# Fitting a nanobody to a bacterial CheW-like protein

An aspartate in a loop of the target, a bacterial CheW-like domain-containing protein, marks this binding site. In the starting nanobody's model, arginine and tyrosine side chains converge on its negative charge, while other residues meet the surrounding strands, loops and a short helical stretch. Structures and outcomes here are all computed, not measured: each change in binding reflects how a structure prediction model rates that variant's interface.

Target sequence, possibly one domain of the protein: MSPFESGRRLCLLVEAGETRYAVEATSVMEVAMPGANGSSLRGVLEVKDLCALLGGPPEEGPGMVVVLDVSPTLAVRVRSVVEVADVARAPFFLLPPGLADSLAPLSRGAVLHKSRLYLELIAEALPHRVGSMSPAVAARPVHWAEAAPDRALVFESQSRLFGVPLGLVSQVISRGEAFCVLPVPSGPVAGIFPHDQVLWPVCSVPALLGEAPVPESFIVLTELAGRNVGLTATRVLGVMQRFEPDDTAGSFRAPGLSEPVAFLDLQRMFS

Starting nanobody: DVQLQASGGGSVQAGGSLRLSCVASQNVFNGGGSGWYRQVPGSQRERVALINSLFIIYAGSVEGRFTISRDNAKNSIYLQMNNLKPEDSAVYYCRALGSGFYWGQGTQVTVSS

This is the structural model for those sequences.
């Protein structure tokens, strides 16, 4: 490489709560073990919990302290420091537009390193953080399907069966290491997943109904109202047909199932 | 309570070298983040080089020309500045995070063309 070769792009890779973050090393002054007084670094800097700054529950346990070379200087507690990595040639993915607005200016994307997705954390934005990220639309109109489709993929999420019209499904994948949990949900979206060179927002059908999301093993990749959306599932039962109405709106029975299957009008809900 | 004494500035022709030193009255460089910053009038202070327990990192404009080092036995950090350019002219400050948040007084570096 010539003497004008681009330098490395070093990032400190950390975990806080359930989320993996990448912080550029140019914004890091020091990484330190926590002292006996977890609220202070050597009596000179208040140590703030990164999860709490971002609006989530505070970290349990002592963690590690990262001192950010920003104005004013900020010490944050994280759960662990993974490594310092050169990510200059690692895949980087921009956040989907709606999610990008929700996370701005704290992040614009995520980097994939050793099969794990790390949400970029723009350290300079943290001292100006006031309040939490708020999903202003915590409740949304629920639209139950008036009729079942001819064929649907049936899956279980949080002990309930749901169906998605087969024509809207592109793939079913295992969640895996590449899934990144958001520090706080953005509406029903609780995570992001890289697929086909872009980040997919990921939610669950129970979250669309106002329930708190839980970790689940599978992601059903769909196109809803022209958008890529991943729906989490505990297990996937398969493609089914011959749905007949049950006792309640949006509820249907299929041959071979002992439980009803719920269909939401997902196209309308994501439009 | 901790004093940082920066020295080694001066005037030099472009292409020349200078070595800055920063001596602490107590051992504040061992284990903590330490670095050199510079400021021209009317601009924000910028980080030029940092050394900590995990890495050394430089501003892109000085990488390959400047080298930061630390001597814990002498409670000192250094900045070796080679192939100096007029745009390197600034007041240089050392910084440490030890038992307090410390800055040295500046030392002027002037590079004439």
């Amino acid at each position: 490489m010539s003497p004008f070769e681009s330098g490395r792009r070093l990032c400190l890779l950390v975990e806080a709560g359930e989320t993996r973050y990448a912080v550029e090393a140019t914004s890091v002054m020091e990484v330190a073990m926590p002292g006996a007084n977890g609220s202070s670094l050597r009596g000179v800097l208040e140590v703030k919990d990164l999860c709490a700054l971002l609006g989530g529950p505070p970290e349990e346990g002592p963690g590690m302290v990262v001192v950010l070379d920003v104005s004013p200087t900020l010490a944050v507690r994280v759960r662990s420091v993974v490594e310092v990595a050169d990510v200059a040639r690692a895949p980087f993915f921009l956040l989907p537009p709606g999610l990008a607005d929700s996370l701005a200016p704290l992040s614009r994307g995520a980097v994939l390193h050793k099969s794990r997705l790390y949400l970029e954390l723009i350290a300079e934005a943290l001292p100006h953080r006031v309040g939490s990220m708020s999903p202003a639309v915590a409740a949304r109109p629920v639209h139950w399907a008036e009729a079942a489709p001819d064929r649907a993929l049936v899956f279980e999420s949080q002990s309930r069966l749901f169906g998605v019209p087969l024509g809207l499904v592109s793939q079913v994948i295992s969640r895996g290491e590449a899934f990144c949990v958001l520090p706080v949900p953005s509406g029903p979206v609780a995570g992001i997943f890289p697929h086909d060179q872009v980040l997919w927002p990921v939610c669950s059908v129970p979250a669309l109904l106002g329930e708190a999301p839980v970790p689940e093993s599978f992601i059903v990749l769909t196109e809803l109202a022209g958008r890529n959306v991943g729906l989490t599932a505990t297990r996937v039962l398969g493609v089914m047909q011959r749905f007949e109405p049950d006792d309640t709106a949006g509820s249907f029975r299929a041959p071979g199932l002992s439980e009803p299957v719920a269909f939401l009008d997902l196209q309308r809900m994501f439009s | 309570d901790v004093q940082l004494q920066a020295s080694g500035g001066g005037s030099v022709q472009a292409g020349g070298s200078l070595r800055l030193s920063c001596v602490a009255s107590q051992n504040v460089f061992n284990g903590g983040g330490s670095g050199w910053y510079r400021q021209v009038p009317g601009s924000q202070r910028e980080r030029v080089a940092l050394i900590n327990s995990l890495f050394i990192i430089y501003a892109g404009s000085v990488e390959g020309r400047f080298t930061i080092s630390r001597d814990n036995a002498k409670n000192s950090i250094y900045l070796q500045m080679n192939n100096l350019k007029p745009e390197d002219s600034a007041v240089y400050y050392c910084r440490a995070l030890g038992s307090g948040f410390y800055w040295g007084q500046g030392t002027q570096v002037t590079v004439s063309s």

Numbering runs sequentially along each chain, not by an antibody scheme. The aspartate is target D69, and its nanobody partners are Y37, R47 and R95. Each variant is made from, and compared with, the best design so far, called the parent.

## 1. I57→T

What happens when this CDR2 isoleucine becomes a smaller, polar threonine?

Prediction: The calculation favors the swap, and the variant becomes the parent. Nanobody I57 lies against A25 and T26 in the target's helical stretch, whereas T57 keeps only A25. A partly polar side chain may suit this edge of the site, but the contacts alone do not explain the gain.

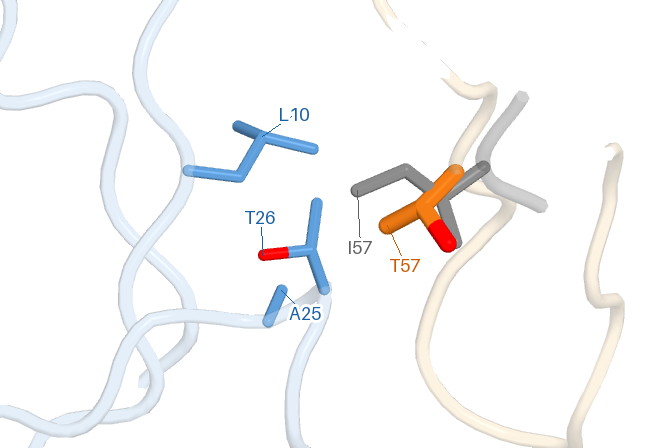
I57→T beside target L10, A25 and T26, with the old side chain in gray, the new one in orange and target residues in blue. Throughout, dashed lines are the polar contacts of just the one model drawn; the text follows the consensus of the predictions, so the two can differ.

## 2. G98→A

How does CDR3 respond to an added methyl group at position 98?

Prediction: The calculation is indifferent, so the parent stays. Glycine and alanine both hydrogen-bond to target R42 through the nanobody's backbone. That bond needs no side chain, and the methyl apparently neither helps nor obstructs it.

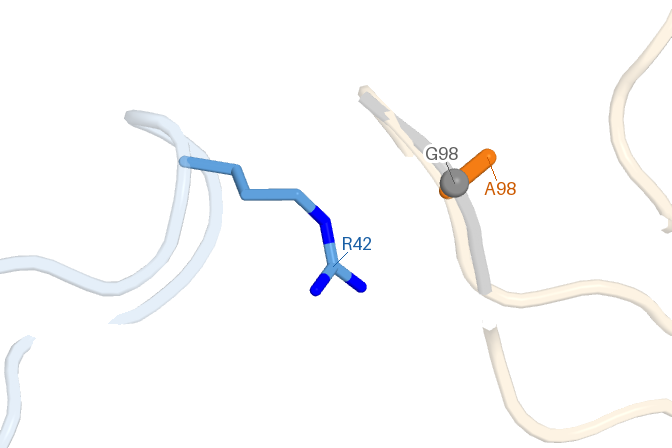
G98→A with target R42.

## 3. S53→I

Does it matter whether this CDR2 residue is small and polar or larger and hydrophobic?

Prediction: The variant comes out about level and is not kept. Serine only grazes target V31, and isoleucine does no more. Extra hydrophobic surface probably earns little unless it can be buried against the target.

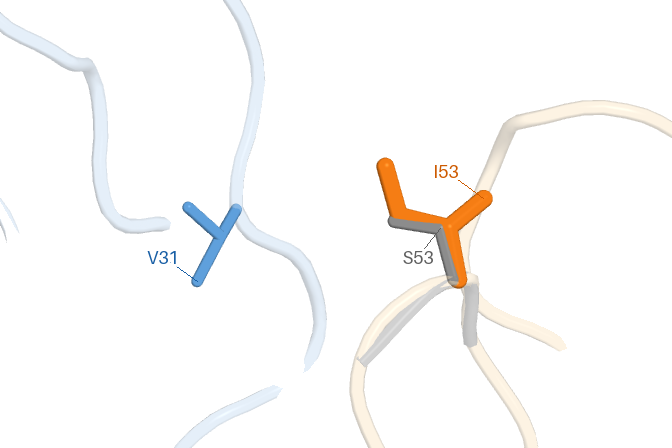
S53→I near target V31.

## 4. F55→I

What follows from trading an aromatic ring in CDR2 for a branched aliphatic group?

Prediction: This swap is strongly disfavored, and the parent stands. Nanobody F55 rests on a nonpolar patch formed by target A25, V28 and V84. With isoleucine, the model cannot place the nanobody reliably. Both residues are hydrophobic, so the ring's reach and flat shape seem to matter.

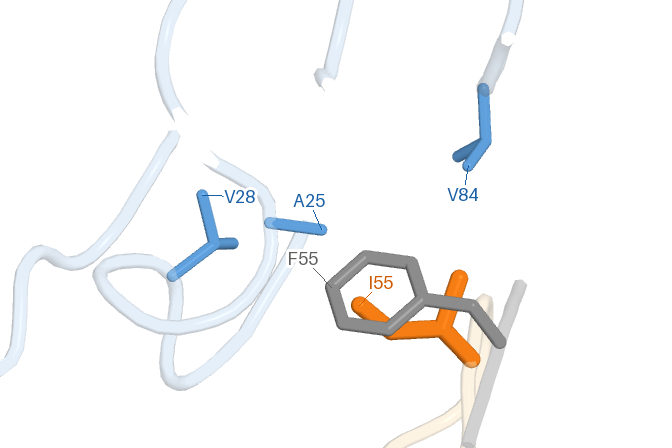
F55→I with target A25, V28 and V84.

## 5. N52→K

How does a long, positive lysine compare with asparagine at this CDR2 position?

Prediction: Lysine is heavily disfavored and is dropped. Nanobody N52 hydrogen-bonds to the backbone of target M29, and the variant has no dependable binding pose. A short amide is well suited to meeting a strand's backbone; lysine probably overshoots, and nearby target E30 evidently does not rescue it.

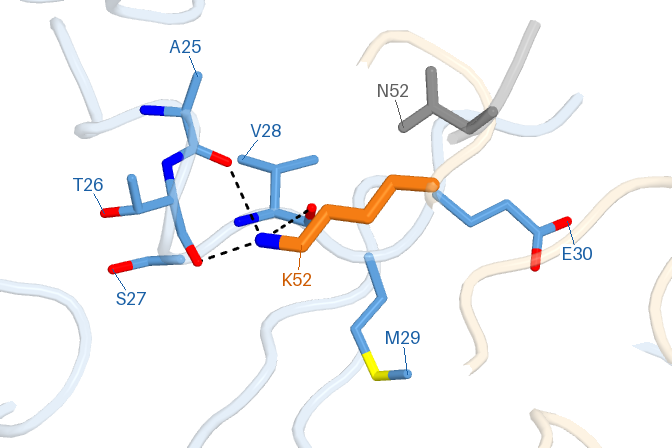
N52→K beside the target stretch from A25 to E30, including M29.

## 6. I56→V

What does shortening this CDR2 side chain by one carbon do?

Prediction: Neither version is favored, and I56 remains. Isoleucine merely brushes target L10, while valine brushes R8 and L10. Such marginal contacts suggest there is little to gain or lose here.

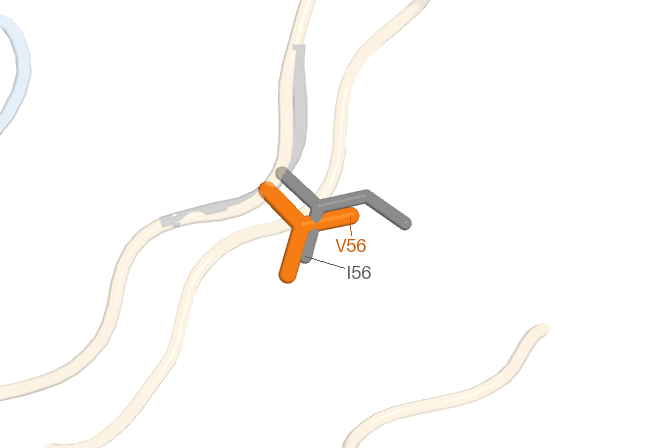
I56→V, with no target residue close enough to be drawn.

## 7. G31→V

What is the effect of putting valine in place of this CDR1 glycine?

Prediction: Valine is favored by the calculation, making this variant, which also carries T57, the new parent. Nanobody G31 has no consistent contact with the target, but the valine settles against target R42. Arginine's chain of methylene groups offers nonpolar surface, which plausibly explains the gain. Valine may also steady a glycine-rich loop.

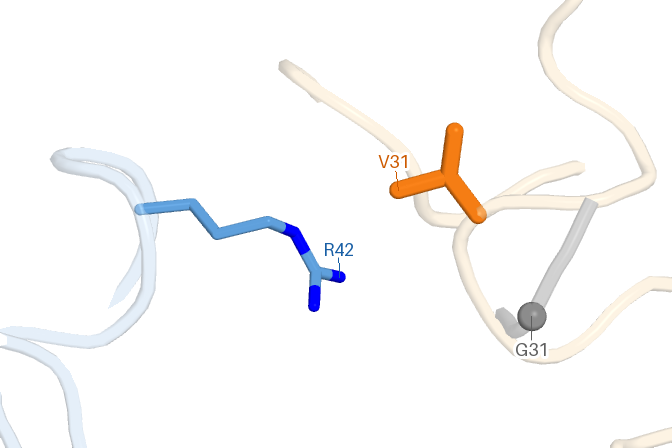
Nanobody G31→V with target R42.

## 8. L54→G

How does the design fare without this CDR2 side chain?

Prediction: The calculation disfavors the variant, so L54 stays. Leucine covers target V31 and V84, and glycine makes no lasting contact.

The change also spreads. Nanobody R47 loses its hydrogen bonds to the backbone of target A25 and V28 and its packing against T26, gaining packing and a backbone hydrogen bond at target D69. Nanobody N52 picks up contact with target E30. The leucine thus appears to help seat its neighbors as well as bury hydrophobic surface.

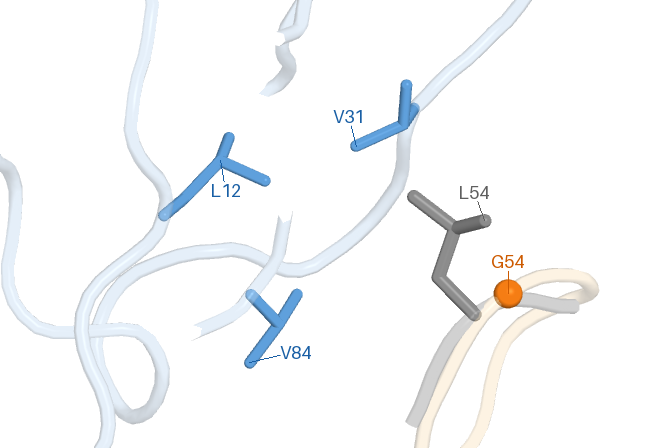
L54→G with target L12, V31 and V84.

## 9. G100→T

What does threonine do in place of this CDR3 glycine?

Prediction: It is disfavored, and the parent is retained. Either residue only skims target V44, but in the variant nanobody R95 loses its hydrogen bond to target T73. Threonine's branched side chain restricts the backbone, which may shift the loop enough to break that bond.

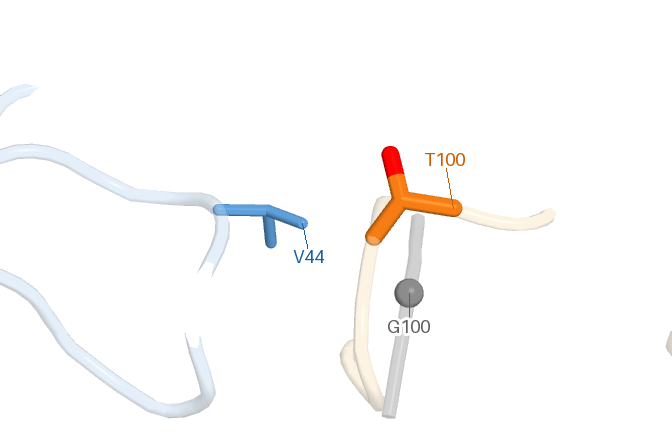
G100→T near target V44.

## 10. G32→Y

How does a large aromatic residue fare at this CDR1 position?

Prediction: The calculation comes down heavily against tyrosine, and G32 is kept. Glycine sits lightly beside target E30 and R42. Tyrosine does press against R42, but nanobody V31 loses its own contact there. Hydrogen bonds also vanish between the nanobody's G33 backbone and target E30, and between nanobody R95 and target T73. The ring seems to win its contact by displacing its neighbors.

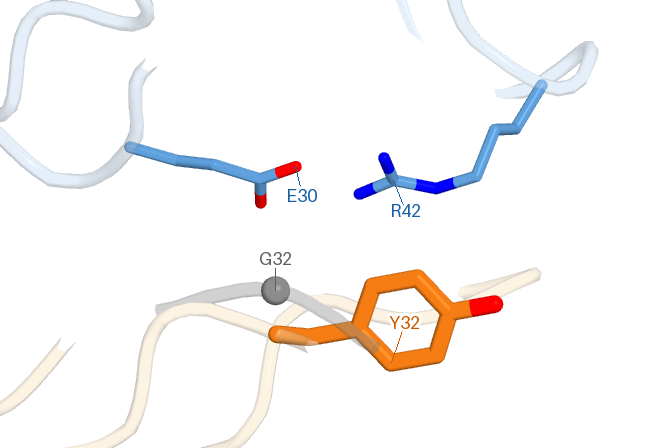
G32→Y with target E30 and R42.

## 11. L97→F

What comes of enlarging this CDR3 leucine to phenylalanine?

Prediction: The result is roughly a tie, leaving the parent in place. Nanobody L97 contacts target M29 and V67. Phenylalanine keeps these and reaches E30, L41, R42, V44 and L45 as well, while nanobody F101 loses contact with target V44. That trade may offset some of the benefit, and a wider footprint does not guarantee stronger predicted binding.

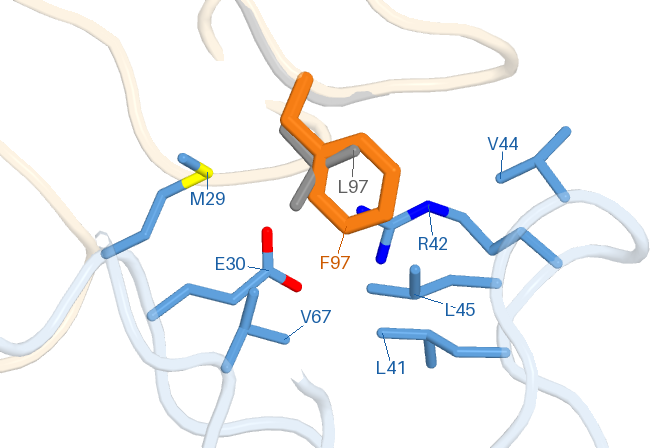
L97→F among target M29, E30, L41, R42, V44, L45 and V67.

## 12. L54→M

How does flexible methionine compare with leucine in CDR2?

Prediction: The calculation shows no real preference, and leucine is retained. Methionine preserves the contacts with target V31 and V84 and adds V81. Taken with the glycine variant, this suggests that position 54 needs hydrophobic bulk but allows some freedom of shape.

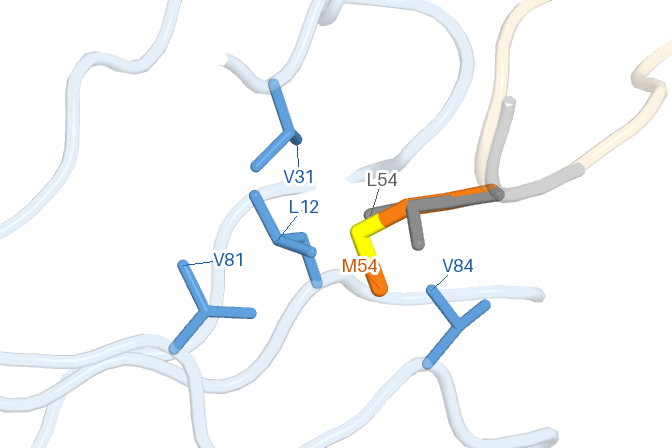
L54→M with target L12, V31, V81 and V84.

## 13. G33→K

What happens when lysine replaces this CDR1 glycine?

Prediction: The swap is sharply disfavored and is discarded. The backbone of nanobody G33 hydrogen-bonds to target E30, and with lysine the model finds no convincing arrangement of the complex. Although target E30 and D69 offer opposite charges nearby, this close approach probably leaves no room for a long side chain.

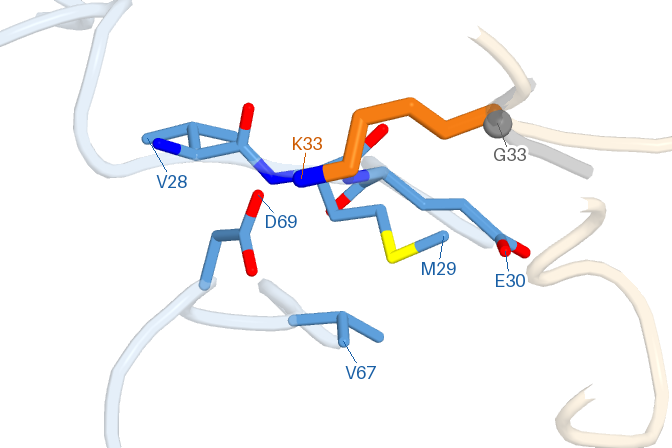
G33→K laid onto the parent's pose, with target V28, M29, E30, V67 and D69.

## 14. F55→R

What does arginine make of the place held by phenylalanine in CDR2?

Prediction: Arginine is strongly disfavored, so the parent is unchanged. The ring's contacts with target A25, V28 and V84 give way to an uncertain pose. Burying charge on a nonpolar patch is costly, but uncharged isoleucine also fares badly, so losing the ring's fit is the likelier common cause.

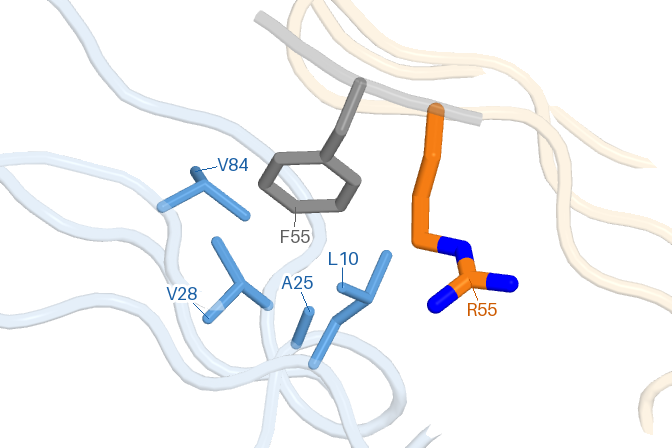
F55→R with target L10, A25, V28 and V84.

## 15. I56→T

Does a polar side chain make a difference at this CDR2 position?

Prediction: The variant is neither favored nor disfavored, and it is not adopted. Isoleucine's faint contact with target L10 becomes an equally faint one with R8 and L10. As with valine, the side chain seems too peripheral to matter much.

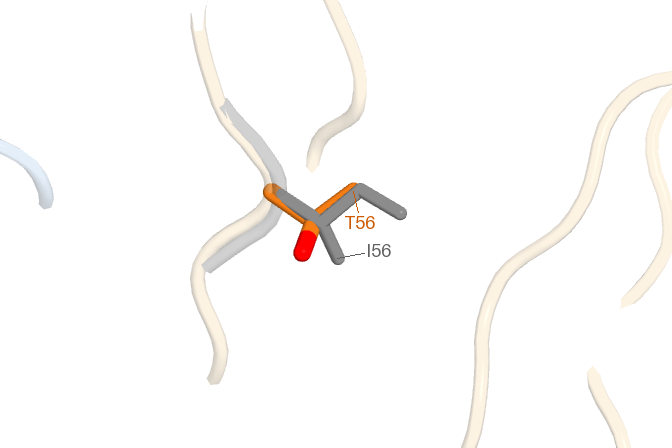
I56→T, with no target residue near enough to appear.

## 16. F101→G

What results from removing this aromatic side chain in CDR3?

Prediction: The calculation disfavors it by a wide margin, and F101 stays. The ring lies across target V44, L45 and T73, contacts that glycine cannot sustain. The backbone hydrogen bond from nanobody G33 to target E30 also disappears, suggesting that the ring helps position the whole binder.

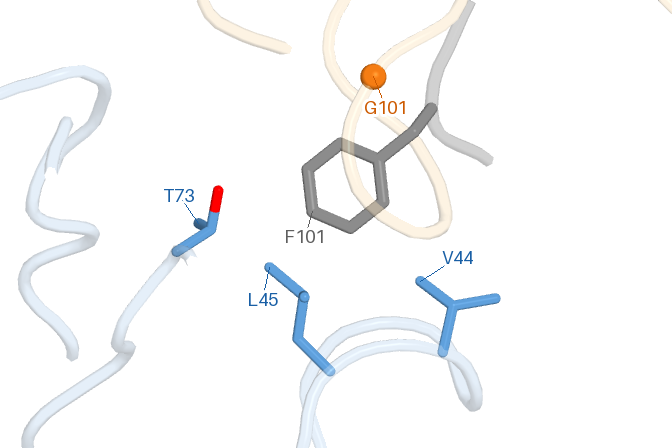
F101→G with target V44, L45 and T73.

## The resulting design

The best design carries I57→T and G31→V. The calculation strongly favors it over the start and models its interface with confidence.

Final nanobody: DVQLQASGGGSVQAGGSLRLSCVASQNVFNVGGSGWYRQVPGSQRERVALINSLFITYAGSVEGRFTISRDNAKNSIYLQMNNLKPEDSAVYYCRALGSGFYWGQGTQVTVSS

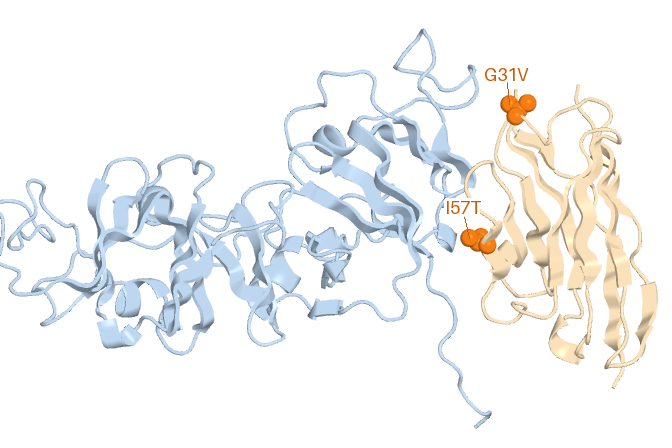
The whole final complex, with the target in pale blue, the nanobody in pale orange and the side chains that differ from the start as orange spheres.

## What this target wants

The predictions favor aromatic rings at nanobody F55, over target A25, V28 and V84, and at F101, over target V44, L45 and T73. Position 54 wants a hydrophobic side chain such as leucine or methionine, and 97 accepts leucine or phenylalanine. Valine at nanobody position 31 is preferred against target R42, as is threonine at 57 beside target A25. Positions 53, 56 and 98 tolerate the swaps tried.

The modelled polar contacts center on nanobody Y37, R47 and R95 around target D69, though no variant tests these residues directly. Nanobody N52 and G33 add hydrogen bonds at target M29 and E30, and the predictions favor keeping both, along with the glycines at 32 and 100. They count against lysine at 33 or 52, stripping away the hydrophobic anchors, and adding bulk that costs existing hydrogen bonds.